# Shaping a nanobody against a Nudix hydrolase domain-containing protein

The target is a Nudix hydrolase domain-containing protein from Bacillota: MKRDFAVAVKAIIVNKDKVLLLHRSKKEMESSYINRREPWDLPGGGLRFFENCPNGLLREIEEETGIIAKIIEPFNVYDVIKSNIHLTIITYICECDTYNVYLSSEHDAFYWLTLDEVRNSNIPKWLKREFEAALKKLK

The starting nanobody, numbered sequentially along its chain, is: QVQLVESGGGLVQPGRSLRLSCAASGYTISPYIMAWYRQAPGKQRELVASITSRGSTNYADSVKGRFTISRDNGKNTVYLQMNSLKPEDTAVYYCNVEPLNYWGQGTQVTVSS

All structures and effects on binding described here are computed predictions, untested by experiment.

## CDR1 beside the target's Phe110 and Tyr111

The first round mutates the binder's tyrosine 32 to histidine, in CDR1, and predicted binding is far better than that of the starting sequence. Tyr32 rests against the target's Tyr111. His32 keeps that contact and adds a hydrogen bond to the backbone of target Phe110. Two backbone-to-backbone bonds also appear, joining binder Pro31 to target Phe110 and binder Ser53 to target Asp108. The smaller ring may let both loops settle closer to this target strand. His32 is carried forward into the parent sequence, the best design so far, on which each new round builds.

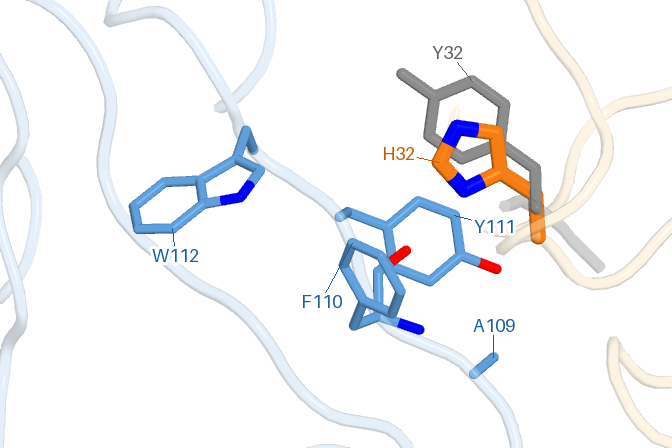
Tyrosine 32 to histidine, with the old side chain in gray, the new one in orange, and target residues Ala109, Phe110, Tyr111 and Trp112 in blue. Throughout, dashed lines are the polar contacts of just the one model drawn; the description keeps to bonds found in a majority of the models.

## Along the target strand from Asp108 to Tyr111

Round two changes serine 53 to lysine in the binder's CDR2, giving a modeled interface that is likely worse than the parent's. Lys53 retains the backbone bond to target Asp108 and reaches target Phe110, while binder Tyr102 gains contact with target Asn120. These additions do not explain the decline, though a long, charged side chain may be hard to accommodate so near the strand.

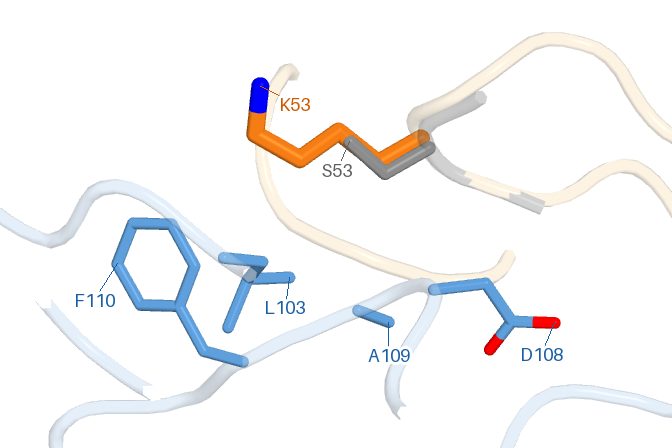
Serine 53 to lysine, beside target Leu103, Asp108, Ala109 and Phe110.

If the binder takes on both threonine 52 to isoleucine in CDR2 and proline 99 to leucine in CDR3, its engagement with the target is predicted to be severely impaired. In the parent, Thr52 lies against target Asp108, while Pro99 nestles among target Trp40, Tyr111 and Ile123 and shares a backbone bond with target Asn122. The double mutant cannot be placed reliably on the target, and this round cannot divide the blame between the two mutations.

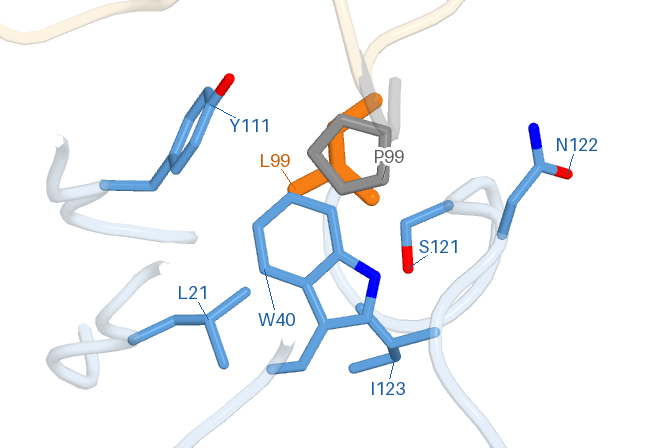
Proline 99 to leucine, among target Leu21, Trp40, Tyr111, Asn122 and Ile123.

Round four sets isoleucine 33 to glutamine, in CDR1, against the parent sequence: computed binding is much weaker. Ile33 touches the target's His23 and Ala109, and its backbone hydrogen-bonds to target Tyr111. No dependable bound structure emerges with glutamine. A plausible reading is that this spot suits a nonpolar side chain, since burying an amide costs it its hydrogen bonds to water.

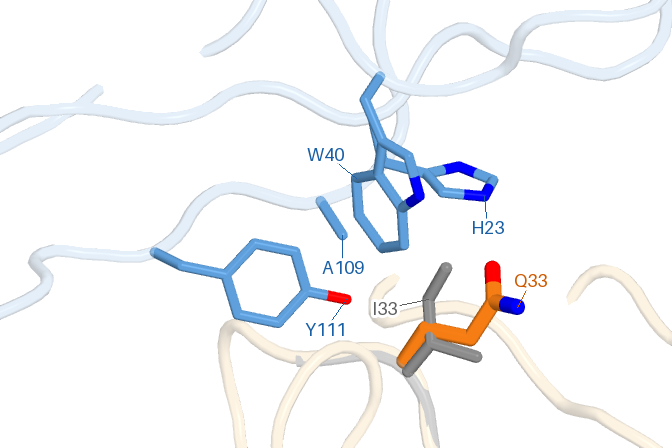
Isoleucine 33 to glutamine, with target His23, Trp40, Ala109 and Tyr111.

## Around the target's Glu117 and Tyr111

For the variant with tyrosine 102 to leucine, in CDR3, we would expect binding on par with the parent's. Tyr102 hydrogen-bonds to Glu117 on a target helix, whereas Leu102 makes no lasting contact with the target. The bond seems to contribute little, perhaps because water can satisfy the glutamate equally well. The parent keeps Tyr102.

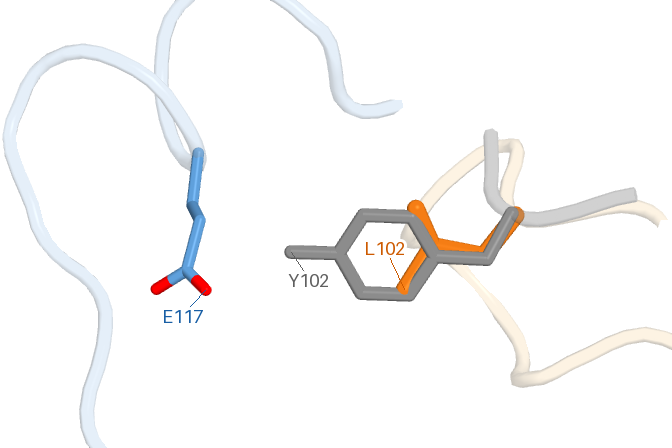
Tyrosine 102 to leucine, near target Glu117.

Round six pairs two CDR1 mutations, tyrosine 27 to glycine and isoleucine 33 to threonine, and the prediction is far worse than for the parent. Tyr27 only grazes target Tyr111 and Glu117, while Ile33 sits against target His23 and Ala109. With both replaced, the binder's position on the target becomes uncertain. Glycine could loosen the loop, and threonine brings a hydroxyl to a site that was nonpolar, so either or both may be responsible.

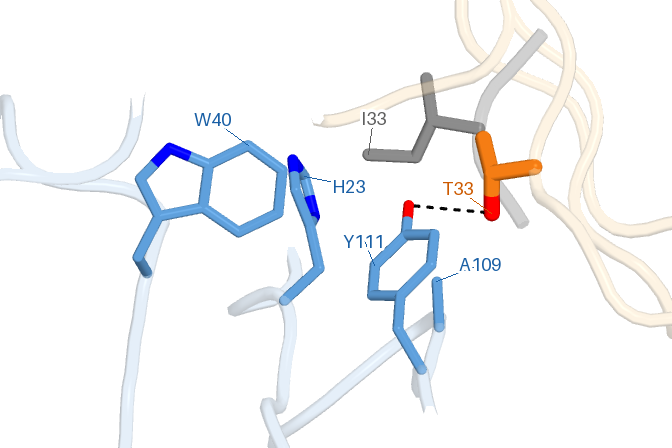
Isoleucine 33 to threonine, with target His23, Trp40, Ala109 and Tyr111.

## CDR2 over the target's Asp108

With the binder mutation threonine 52 to leucine, the modeled interface is likely far worse than the parent's. Leu52 touches target Asp108 just as threonine does, but its neighbors suffer. Binder Ser53 loses its backbone bond to Asp108, and binder Arg54 loses both its contact with that residue and its hydrogen bond to the backbone of target Ser104. The larger, nonpolar side chain apparently displaces the loop, which shows why it pays to look beyond the mutated residue.

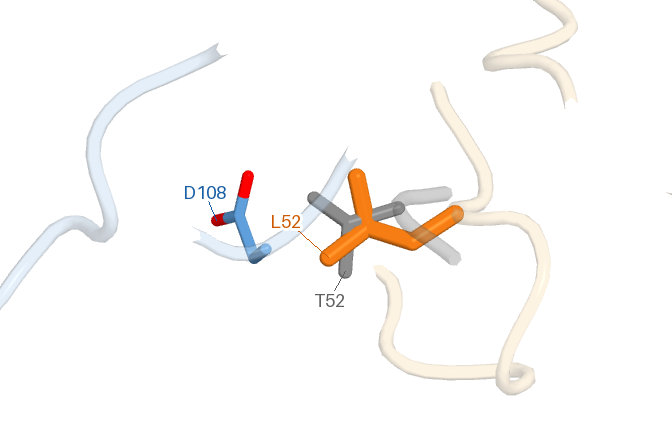
Threonine 52 to leucine, next to target Asp108.

If the binder instead takes on serine 53 to glutamine, its engagement is expected to fall sharply. The backbone bond to target Asp108 is present before and after, so the contacts offer no explanation. Taken with the lysine result, this suggests that position 53 tolerates long side chains poorly, whether charged or neutral.

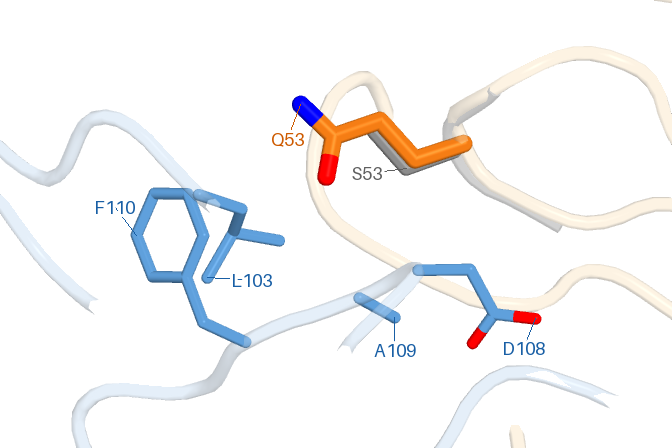
Serine 53 to glutamine, beside target Leu103, Asp108, Ala109 and Phe110.

## The patch around the target's Trp40 and His23

Round nine compares proline 99 to threonine, in CDR3, with the parent sequence: predicted binding is about equivalent. Thr99 keeps proline's contacts with target Trp40 and Ile123 and its backbone bond to target Asn122, and adds a side-chain hydrogen bond to the Asn122 backbone. It gives up contact with target Tyr111, which binder Leu100 now touches. The gains and losses seem to cancel, and Pro99 stays.

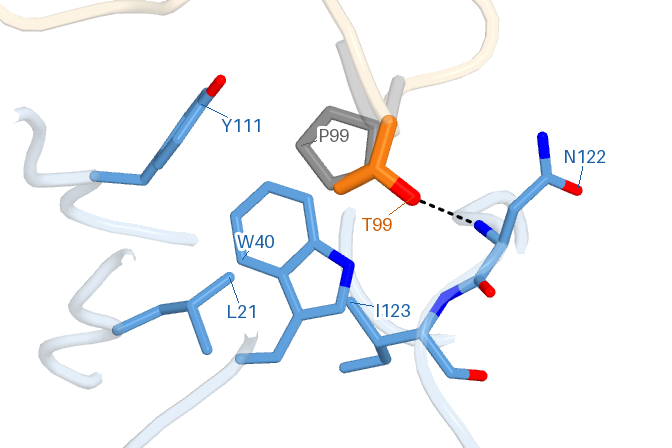
Proline 99 to threonine, among target Leu21, Trp40, Tyr111, Asn122 and Ile123.

For isoleucine 33 to valine, in CDR1, we would expect stronger binding than the parent's. Valine, one carbon smaller, no longer reaches target Ala109 but preserves the contact with target His23 and the backbone's bond to target Tyr111. No new contact accounts for the gain. Valine may simply fit more comfortably while remaining nonpolar, unlike glutamine or threonine. Val33 joins the parent sequence.

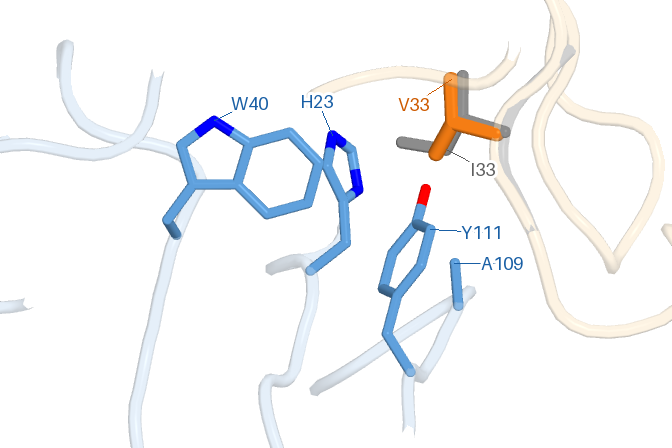
Isoleucine 33 to valine, with target His23, Trp40, Ala109 and Tyr111.

## Between the target's Leu103 loop and Phe110

Round eleven mutates proline 31 to methionine in CDR1, and computed binding is worse than the updated parent's. Met31 keeps proline's contact and backbone bond with target Phe110 and extends to target Leu103. Binder residues Ser53, Arg54 and Asn101 each gain a hydrogen bond, but they and their neighbors also shed packing: Ser53 leaves target Ala109, Arg54 leaves target Leu103, and Leu100 leaves target Leu113. The binder appears to shift as a whole, at a cost the new bonds may not repay.

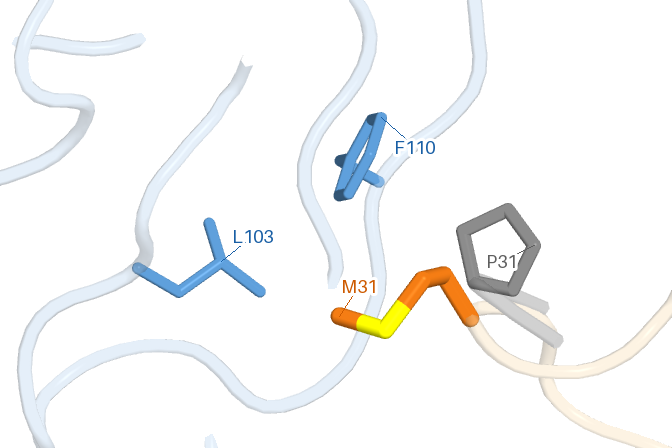
Proline 31 to methionine, near target Leu103 and Phe110.

With serine 53 to alanine and arginine 54 to lysine together in CDR2, the modeled interface is likely better than the parent's. Like serine in the current parent, Ala53 bonds through its backbone to target Asp108 and touches target Ala109. Lys54 keeps arginine's contact with Asp108 and its hydrogen bond to the backbone of target Ser104, but trades the interactions with target Leu103 for a bond to the backbone of target His107. The pair preserves a small residue beside the strand and a positive charge near the aspartate. Neither mutation can be credited alone, and both enter the parent sequence.

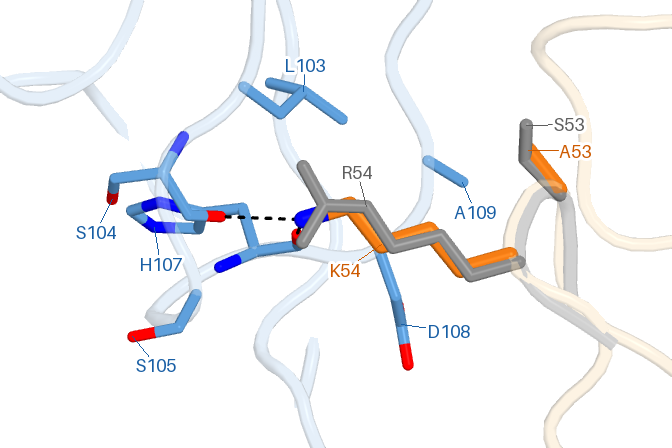
Serine 53 to alanine and arginine 54 to lysine, with target Leu103, Ser104, His107, Asp108 and Ala109.

If the binder takes on proline 31 to phenylalanine in CDR1 and glutamate 98 to tyrosine in CDR3, its engagement is predicted to be preserved. Phe31 makes the same contacts with target Phe110 as proline does. Tyr98, like glutamate, leans on target Trp40 and bonds through its backbone to target Tyr111. Nearby, binder Pro99 exchanges packing against target Leu21 for target Asn122. The mutations could each be neutral or could offset one another, and neither is kept.

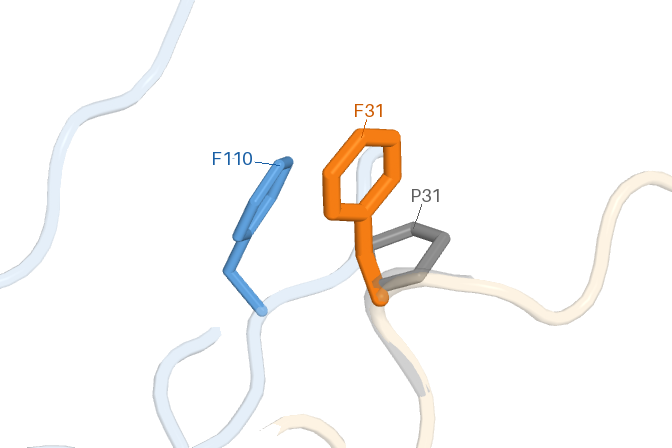
Proline 31 to phenylalanine, beside target Phe110.

## The rim near the target's Asp108 and Glu117

Round fourteen weighs serine 56 to alanine, in CDR2, against the parent: computed binding is about the same. Both side chains only brush target Asp108, so the hydroxyl probably does little for the interface. Ser56 remains.

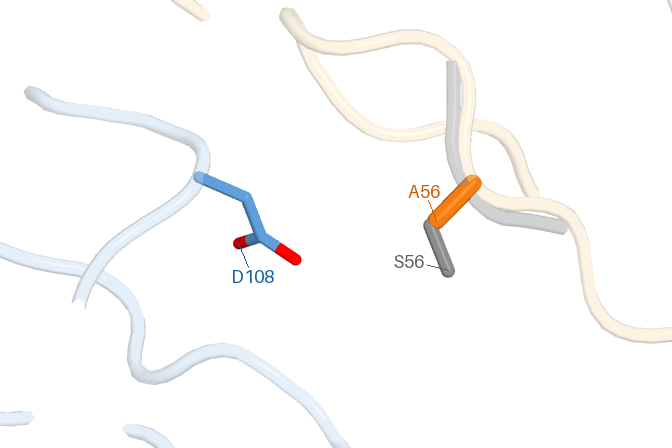
Serine 56 to alanine, near target Asp108.

For tyrosine 102 to tryptophan, in CDR3, we would expect binding comparable to the parent's. Trp102 still lies against target Glu117 but lacks tyrosine's hydrogen bond to it, and binder Lys54 picks up contact with target Leu103. As with leucine at this position, the bond appears dispensable. The parent is unchanged.

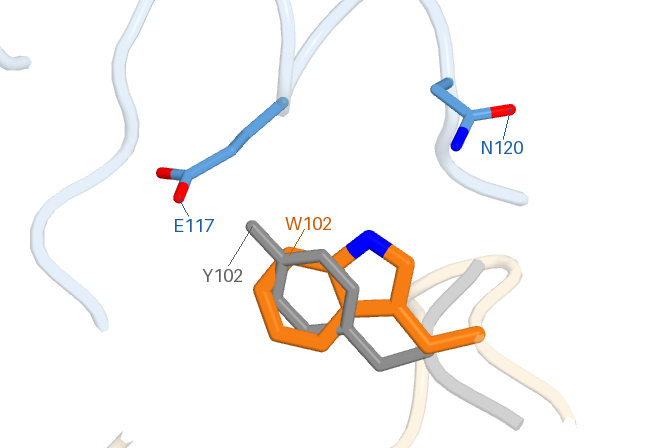
Tyrosine 102 to tryptophan, with target Glu117 and Asn120.

## CDR1 at the target's Phe110

Round sixteen mutates the binder's proline 31 to serine, and predicted binding is better than the parent's. Ser31 keeps the packing and backbone bond with target Phe110, and its hydroxyl adds a hydrogen bond to that residue's backbone, while binder His32 loses its own bond there. Serine may be the better-placed partner, offering a hydroxyl that proline, methionine and phenylalanine all lack. Ser31 is kept.

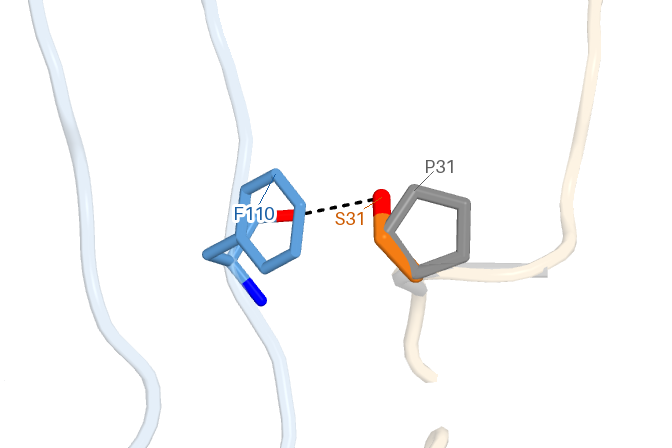
Proline 31 to serine, beside target Phe110.

## The interface as a whole

The best design overall carries Ser31, His32, Val33, Ala53 and Lys54, and is predicted to bind far better than the starting nanobody: QVQLVESGGGLVQPGRSLRLSCAASGYTISSHVMAWYRQAPGKQRELVASITAKGSTNYADSVKGRFTISRDNGKNTVYLQMNSLKPEDTAVYYCNVEPLNYWGQGTQVTVSS

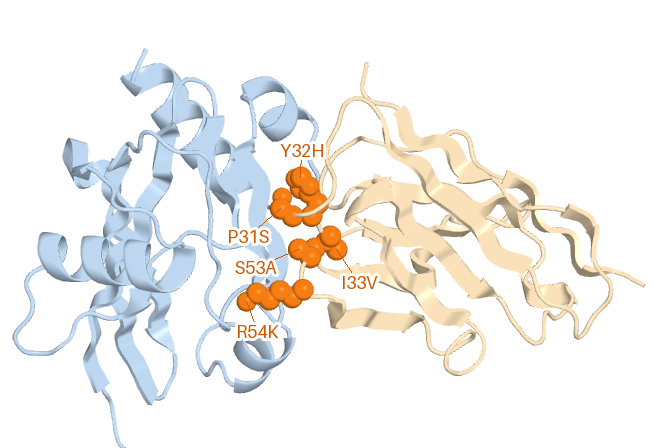
The final complex, with the target in pale blue, the binder in pale orange, and the side chains that differ from the start as orange spheres.

The predictions favor a binder that lies closely along the target strand from Asp108 to Tyr111, held by hydrogen bonds that largely involve backbone atoms. In CDR1, they favor a small hydrogen-bonding side chain at position 31, histidine over tyrosine at 32, and a compact nonpolar residue at 33 against target His23. In CDR2, they favor threonine at 52 and a small residue at 53, paired with a lysine at 54 that reaches the backbone of the target's Ser104 and His107.

In CDR3, Pro99 covers the target's Trp40, Tyr111 and Ile123, though threonine is predicted to serve about as well. Binder positions 56 and 102 seem indifferent to the substitutions tried. The changes to avoid, according to the predictions, are methionine at 31, polar side chains at 33, larger nonpolar ones at 52 and long ones at 53. Along this strand, a close fit appears to matter more than reaching for extra contacts.